# Fitting an antibody to a DUF2188 protein

Our target was a DUF2188 domain-containing protein from Candidatus Peregrinibacteria, possibly a single domain of it. The site was a largely helical surface, rich in charged side chains.

The target sequence: MWFKCTPQRFVSHRKHDDKWIVKLAGAQRAAAVTEKKVDAVDIGRDIARRNKEELVIKDMKGRIQQKDSYGHDPRNISG

The starting antibody Fv: VH: DVQLQQSGAELVRPGASVKLSCKASGYTSTYIRMHWVKQTPVHGLEWIGAIHTHFGRIAYSQKFKGKATKTADKSSSTAYMELRSLTSEDSAVYYCTISSYFNSDLMYWGQGTLVTVSS VL: DIVMTQSPKSMSMSVGERVTLSCKASENVRSSLSWYQQKPEQSPKLLIYGASNRYTGVPDRFTGSGSATDFTLTLSSVQAEDLADYYCGQDYNYPLTFGAGTKLELK

Binder residues carry VH or VL, and residues without a prefix belong to the target. Numbering runs sequentially along each chain. All structures and changes in binding were computed, not measured.

## Trial 1

We begin with VL N93D, at an asparagine that rested against K37. The mutation likely made the antibody a tighter binder than the starting sequence. Aspartate kept the packing and added a salt bridge to K37, the probable source of the gain. This became the parent sequence.

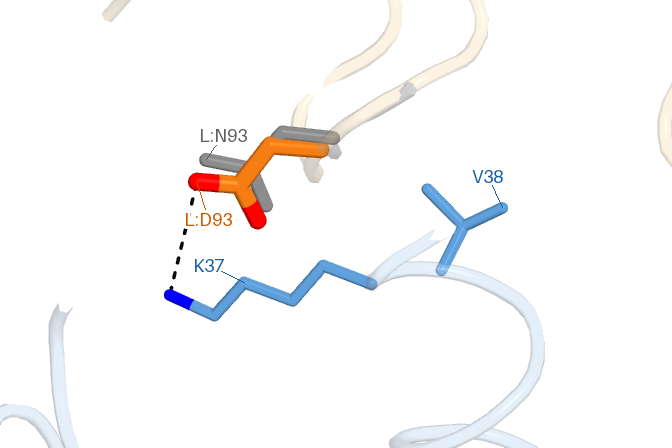
VL N93D beside K37 and V38, with the old side chain gray, the new one orange and target residues blue. Here and below, any dashes link polar atoms that lie close in one sampled model; the text counts only contacts that most of the models share.

## Trial 2

VH F55L, VH F102G and VL S32D changed residues that, respectively, lay against D46, grazed D39 and contacted K36. This binder was predicted to engage the target far less tightly than the parent sequence. No reliable pose emerged to explain the loss, and the combination was dropped.

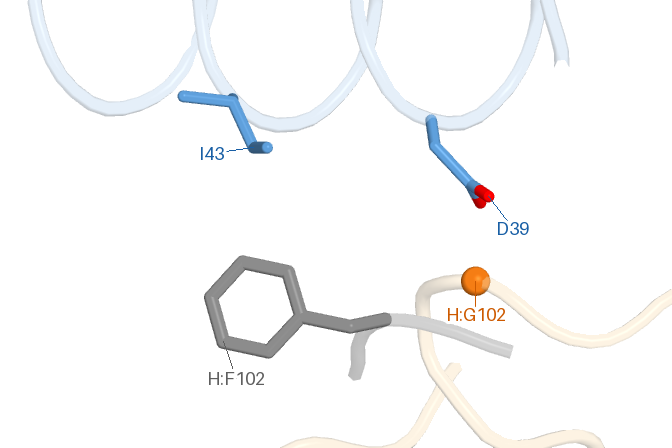
VH F102G near D39 and I43, with the variant overlaid on the earlier pose.

## Trial 3

VH G56E replaced a glycine that just reached R49. The variant's estimated affinity was close to that of the parent sequence, which stayed. Despite its opposite charge, glutamate also only brushed R49, forming no salt bridge.

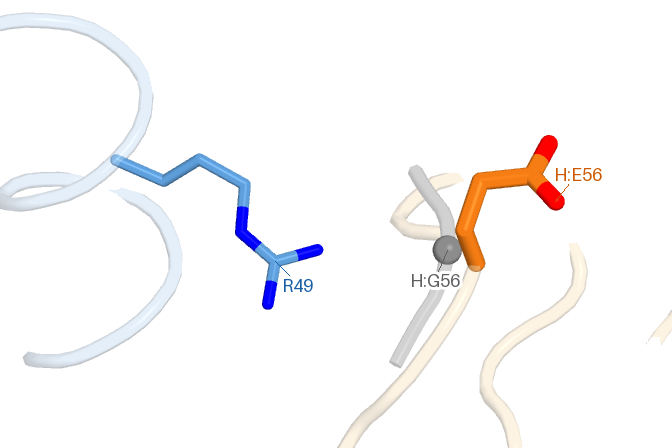
VH G56E beside R49.

## Trial 4

VL D93T exchanged the aspartate paired with K37. It likely made a looser binder than the parent sequence. Threonine preserved the packing but lost the salt bridge, suggesting again that charge mattered here. Aspartate stayed.

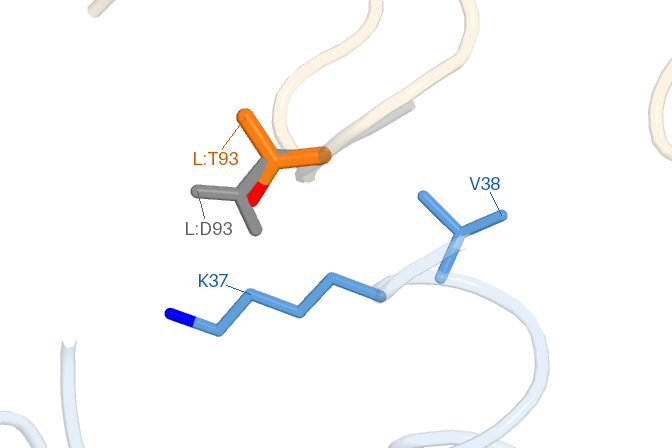
VL D93T beside K37 and V38.

## Trial 5

Next came VH R57T, VH M107R and VL L96F. The arginine had hydrogen-bonded to R49 and I77, the methionine had no lasting target contact, and the leucine skimmed V38. The binder bearing all three was predicted to hold on more tightly than the parent sequence, and replaced it.

Threonine settled against R45 and D46 and hydrogen-bonded to R49, while phenylalanine packed against V38. Less positive charge beside the target's arginines and fuller hydrophobic contact may both have helped, though no mutation was isolated.

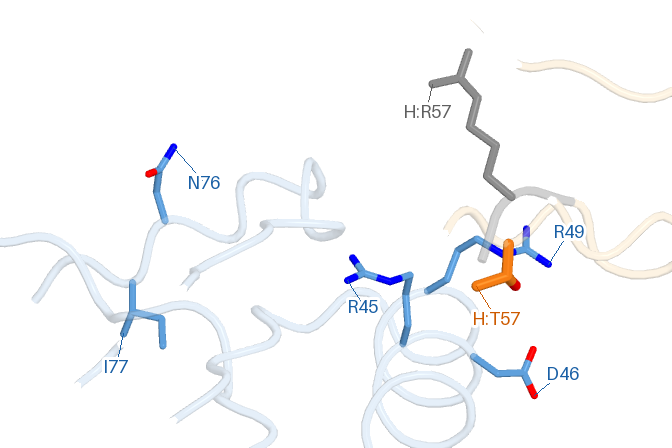
VH R57T among R45, D46, R49 and I77.

## Trial 6

VH F55R, VL R30K and VL D93Y altered a residue whose backbone bonded to R49 and the salt-bridge partners of D18 and K37. Estimated affinity was far lower than that of the parent sequence, which stayed.

Lysine kept the D18 bridge, but tyrosine lost the one to K37. The new arginine paired with D46 while approaching the like-charged R50. That repulsion and the missing bridge plausibly contributed.

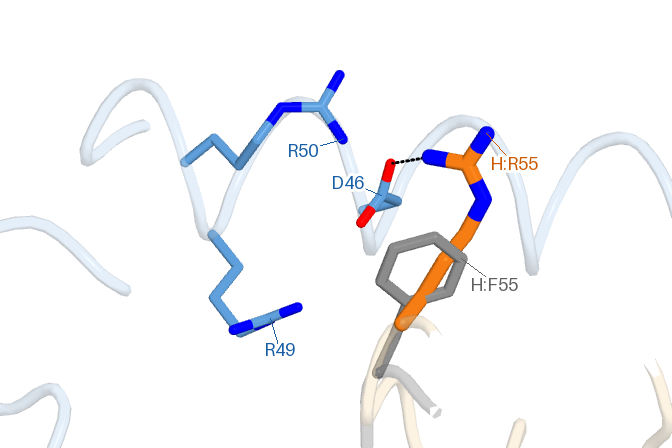
VH F55R near D46, R49 and R50.

## Trial 7

VH Y101F took the hydroxyl off a tyrosine that lightly touched D46. This likely loosened binding relative to the parent sequence, and was not kept. Phenylalanine had no persistent target contact, yet VH R33 gained a bridge to D39 and VH F55 met D46. The contacts did not readily explain the loss.

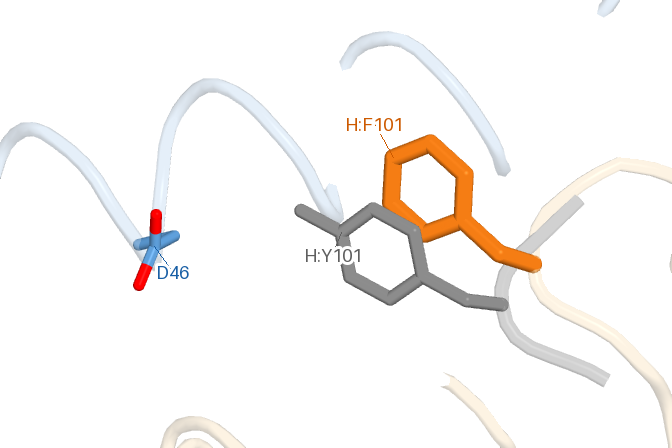
VH Y101F near D46.

## Trial 8

VH F55L came with VL D91Y and VL Y92D. The phenylalanine's backbone had bonded to R49, and the aspartate paired with K36. The tyrosine lay against K36, hydrogen-bonded to W20, and joined K37 and V38 backbone to backbone. The variant was predicted to bind far less tightly than the parent sequence, and was discarded.

Leucine retained the R49 bond, but the pose shifted and both new VL residues made only glancing contact. Disrupting the network around K36 was a plausible cause.

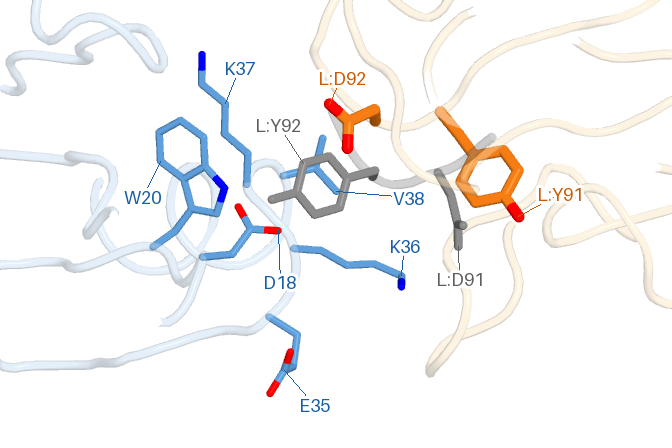
VL Y92D and VL D91Y near W20, K36, K37 and V38.

## Trial 9

VL S32R and VL Y92W changed two residues lying against K36, while VL Y94H replaced a tyrosine that covered V38, V41 and D42 and hydrogen-bonded to D42. Estimated affinity fell far below that of the parent sequence, which stayed. The variant could not be placed reliably, so repulsion between the arginine and K36 remained only a guess.

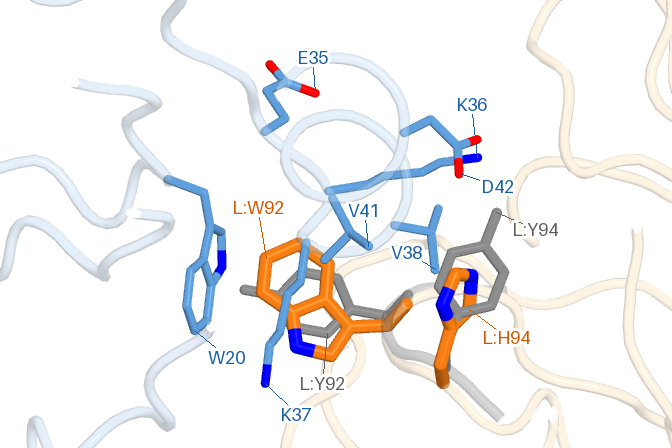
VL Y92W and VL Y94H near W20, K36, V38 and D42, with the variant overlaid on the earlier pose.

## Trial 10

VH H52N and VH T53S changed residues without stable target contacts, and VL S32D replaced the serine against K36. Together they likely made a tighter binder, which became the parent sequence.

In a shifted pose, asparagine hydrogen-bonded to D42, while VH S53 still had no steady partner. VL D32 took over the K36 salt bridge from VL D91, VH R33 regained its bridge to D39, and VH F55 reached D42 and I43. Better polar pairing may have helped, but the credit belonged to the set.

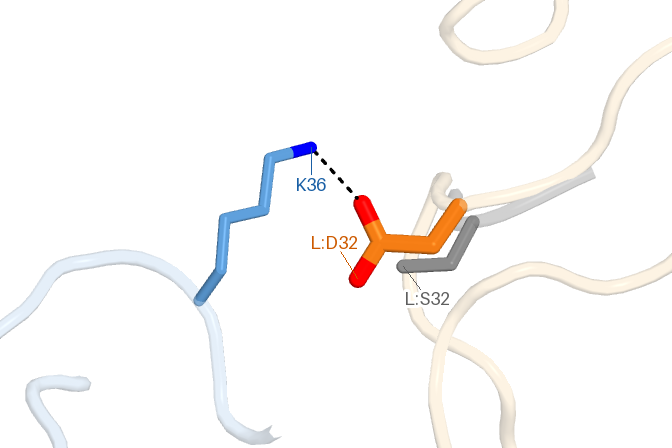
VL S32D beside K36, with the old binder overlaid on the new pose.

## Trial 11

VH F102G, now alone, removed a ring that grazed K36. This binder was predicted to engage the target more tightly than the parent sequence, and was carried forward. The glycine backbone hydrogen-bonded to D39, and VH S104 packed against K36. Shedding the bulky ring probably let the loop fit more closely. Notice that the combination in trial 2 had given no sign of this benefit.

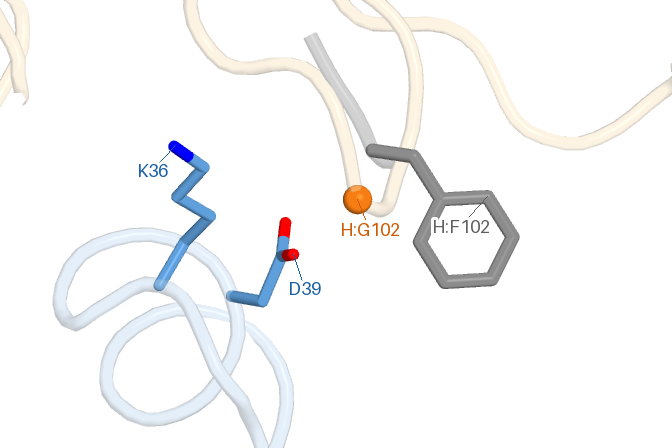
VH F102G near K36 and D39.

## Trial 12

VH F55Y added a hydroxyl to the ring lying across D42, I43 and D46. Estimated affinity was close to that of the parent sequence, so phenylalanine stayed. Tyrosine made the same contacts, including the backbone bond to R49, and its hydroxyl apparently added nothing.

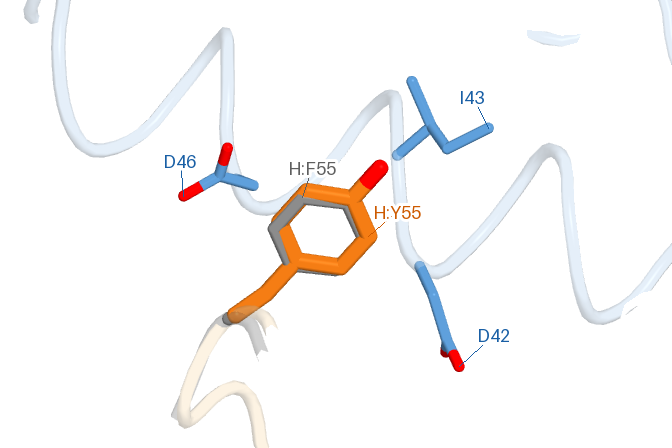
VH F55Y against D42, I43 and D46.

## Trial 13

VH T57K replaced the threonine nestled against R45 and D46. It likely made a looser binder than the parent sequence, and was dropped. Lysine bonded to R49 through its backbone but gave up that packing, and among other rearrangements VH N52 lost its bond to D42. A long, positive side chain probably fitted poorly near the target's arginines.

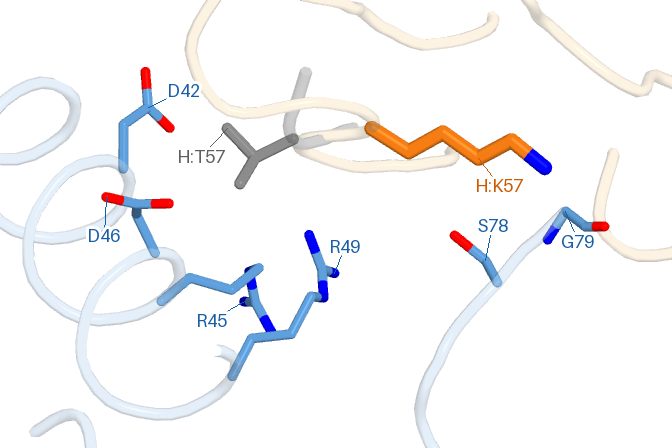
VH T57K among D42, R45, D46 and R49.

## Trial 14

VH T57S, VH S104G and VL N28D changed residues resting, respectively, on R45 and D46, on K36, and on M60. This binder was predicted to grip far less tightly than the parent sequence, which stayed. The pose moved, all three contacts faded, and VL R30 lost its bonds to the D18 and E35 backbones. Several packing losses may have added up.

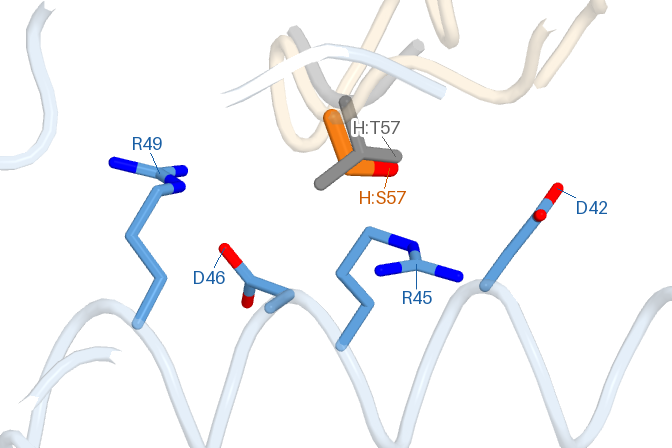
VH T57S near D42, R45, D46 and R49.

## Trial 15

VH T57D, VH Y101F and VH G102F altered the threonine against R45 and D46, the tyrosine against D39, and the glycine bonded to D39. Estimated affinity was far lower than that of the parent sequence, and none was kept.

VH F101 still met D39, but VH F102 lost the backbone bond, and VH D57 traded its packing for a backbone bond to R49. Undoing trial 11 probably explained part of the drop.

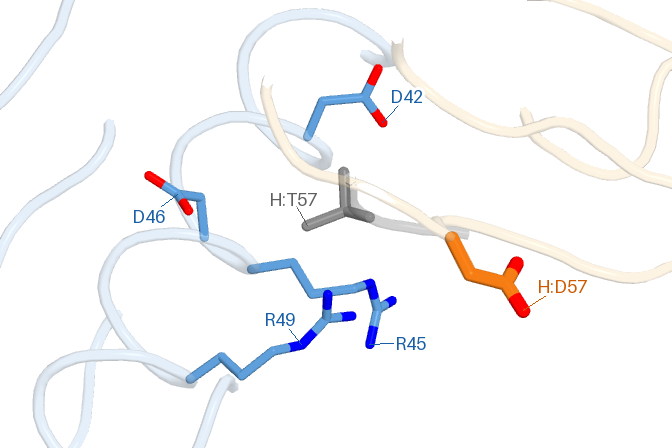
VH T57D near D42, R45, D46 and R49.

## Trial 16

VH S104T, VL N28P and VL Y94W changed the serine against K36, the asparagine against M60, and the tyrosine spanning V38, V41 and D42. They likely made a far looser binder than the parent sequence, which stayed.

Threonine held K36, but proline lost M60. Tryptophan covered both valines yet lost D42, including the hydrogen bond. Either loss could have contributed.

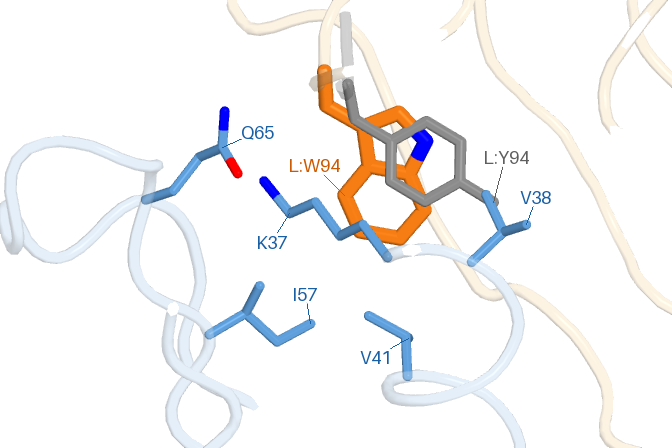
VL Y94W near K37, V38 and V41, with the old binder overlaid on the new pose.

## What the predictions favored

The best design came from trial 11 and was predicted to bind far more tightly than the start, with a confidently modelled interface. It carried H52N, T53S, R57T, F102G and M107R in VH, and S32D, N93D and L96F in VL.

Its sequence: VH: DVQLQQSGAELVRPGASVKLSCKASGYTSTYIRMHWVKQTPVHGLEWIGAINSHFGTIAYSQKFKGKATKTADKSSSTAYMELRSLTSEDSAVYYCTISSYGNSDLRYWGQGTLVTVSS VL: DIVMTQSPKSMSMSVGERVTLSCKASENVRSDLSWYQQKPEQSPKLLIYGASNRYTGVPDRFTGSGSATDFTLTLSSVQAEDLADYYCGQDYDYPFTFGAGTKLELK

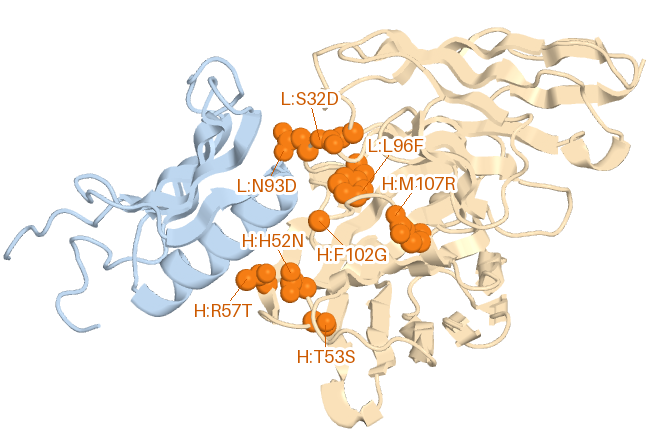
The final complex, with the target pale blue, the binder pale orange and mutated side chains as orange spheres.

So what did this target want? The predictions favored matched charges: VL D32 for K36, VL D93 for K37, VL R30 for D18, and VH R33 for D39 and D42. They favored aromatic rings along the helix, with phenylalanine or tyrosine at VH 55, and VL Y94 and VL F96 over V38. Hydrogen bonds from VH N52 and VL Y94 held D42, while VL Y92 and VL N28 covered M60.

Single mutations gave the clearest support to aspartate at VL 93, a compact threonine at VH 57, glycine at VH 102 and, for less obvious reasons, tyrosine at VH 101. The predictions argued against neutralizing VL 93, putting lysine at VH 57 or restoring the ring at VH 102. On the weaker evidence of combined mutations, they also favored leaving VL Y92 and VL Y94 alone.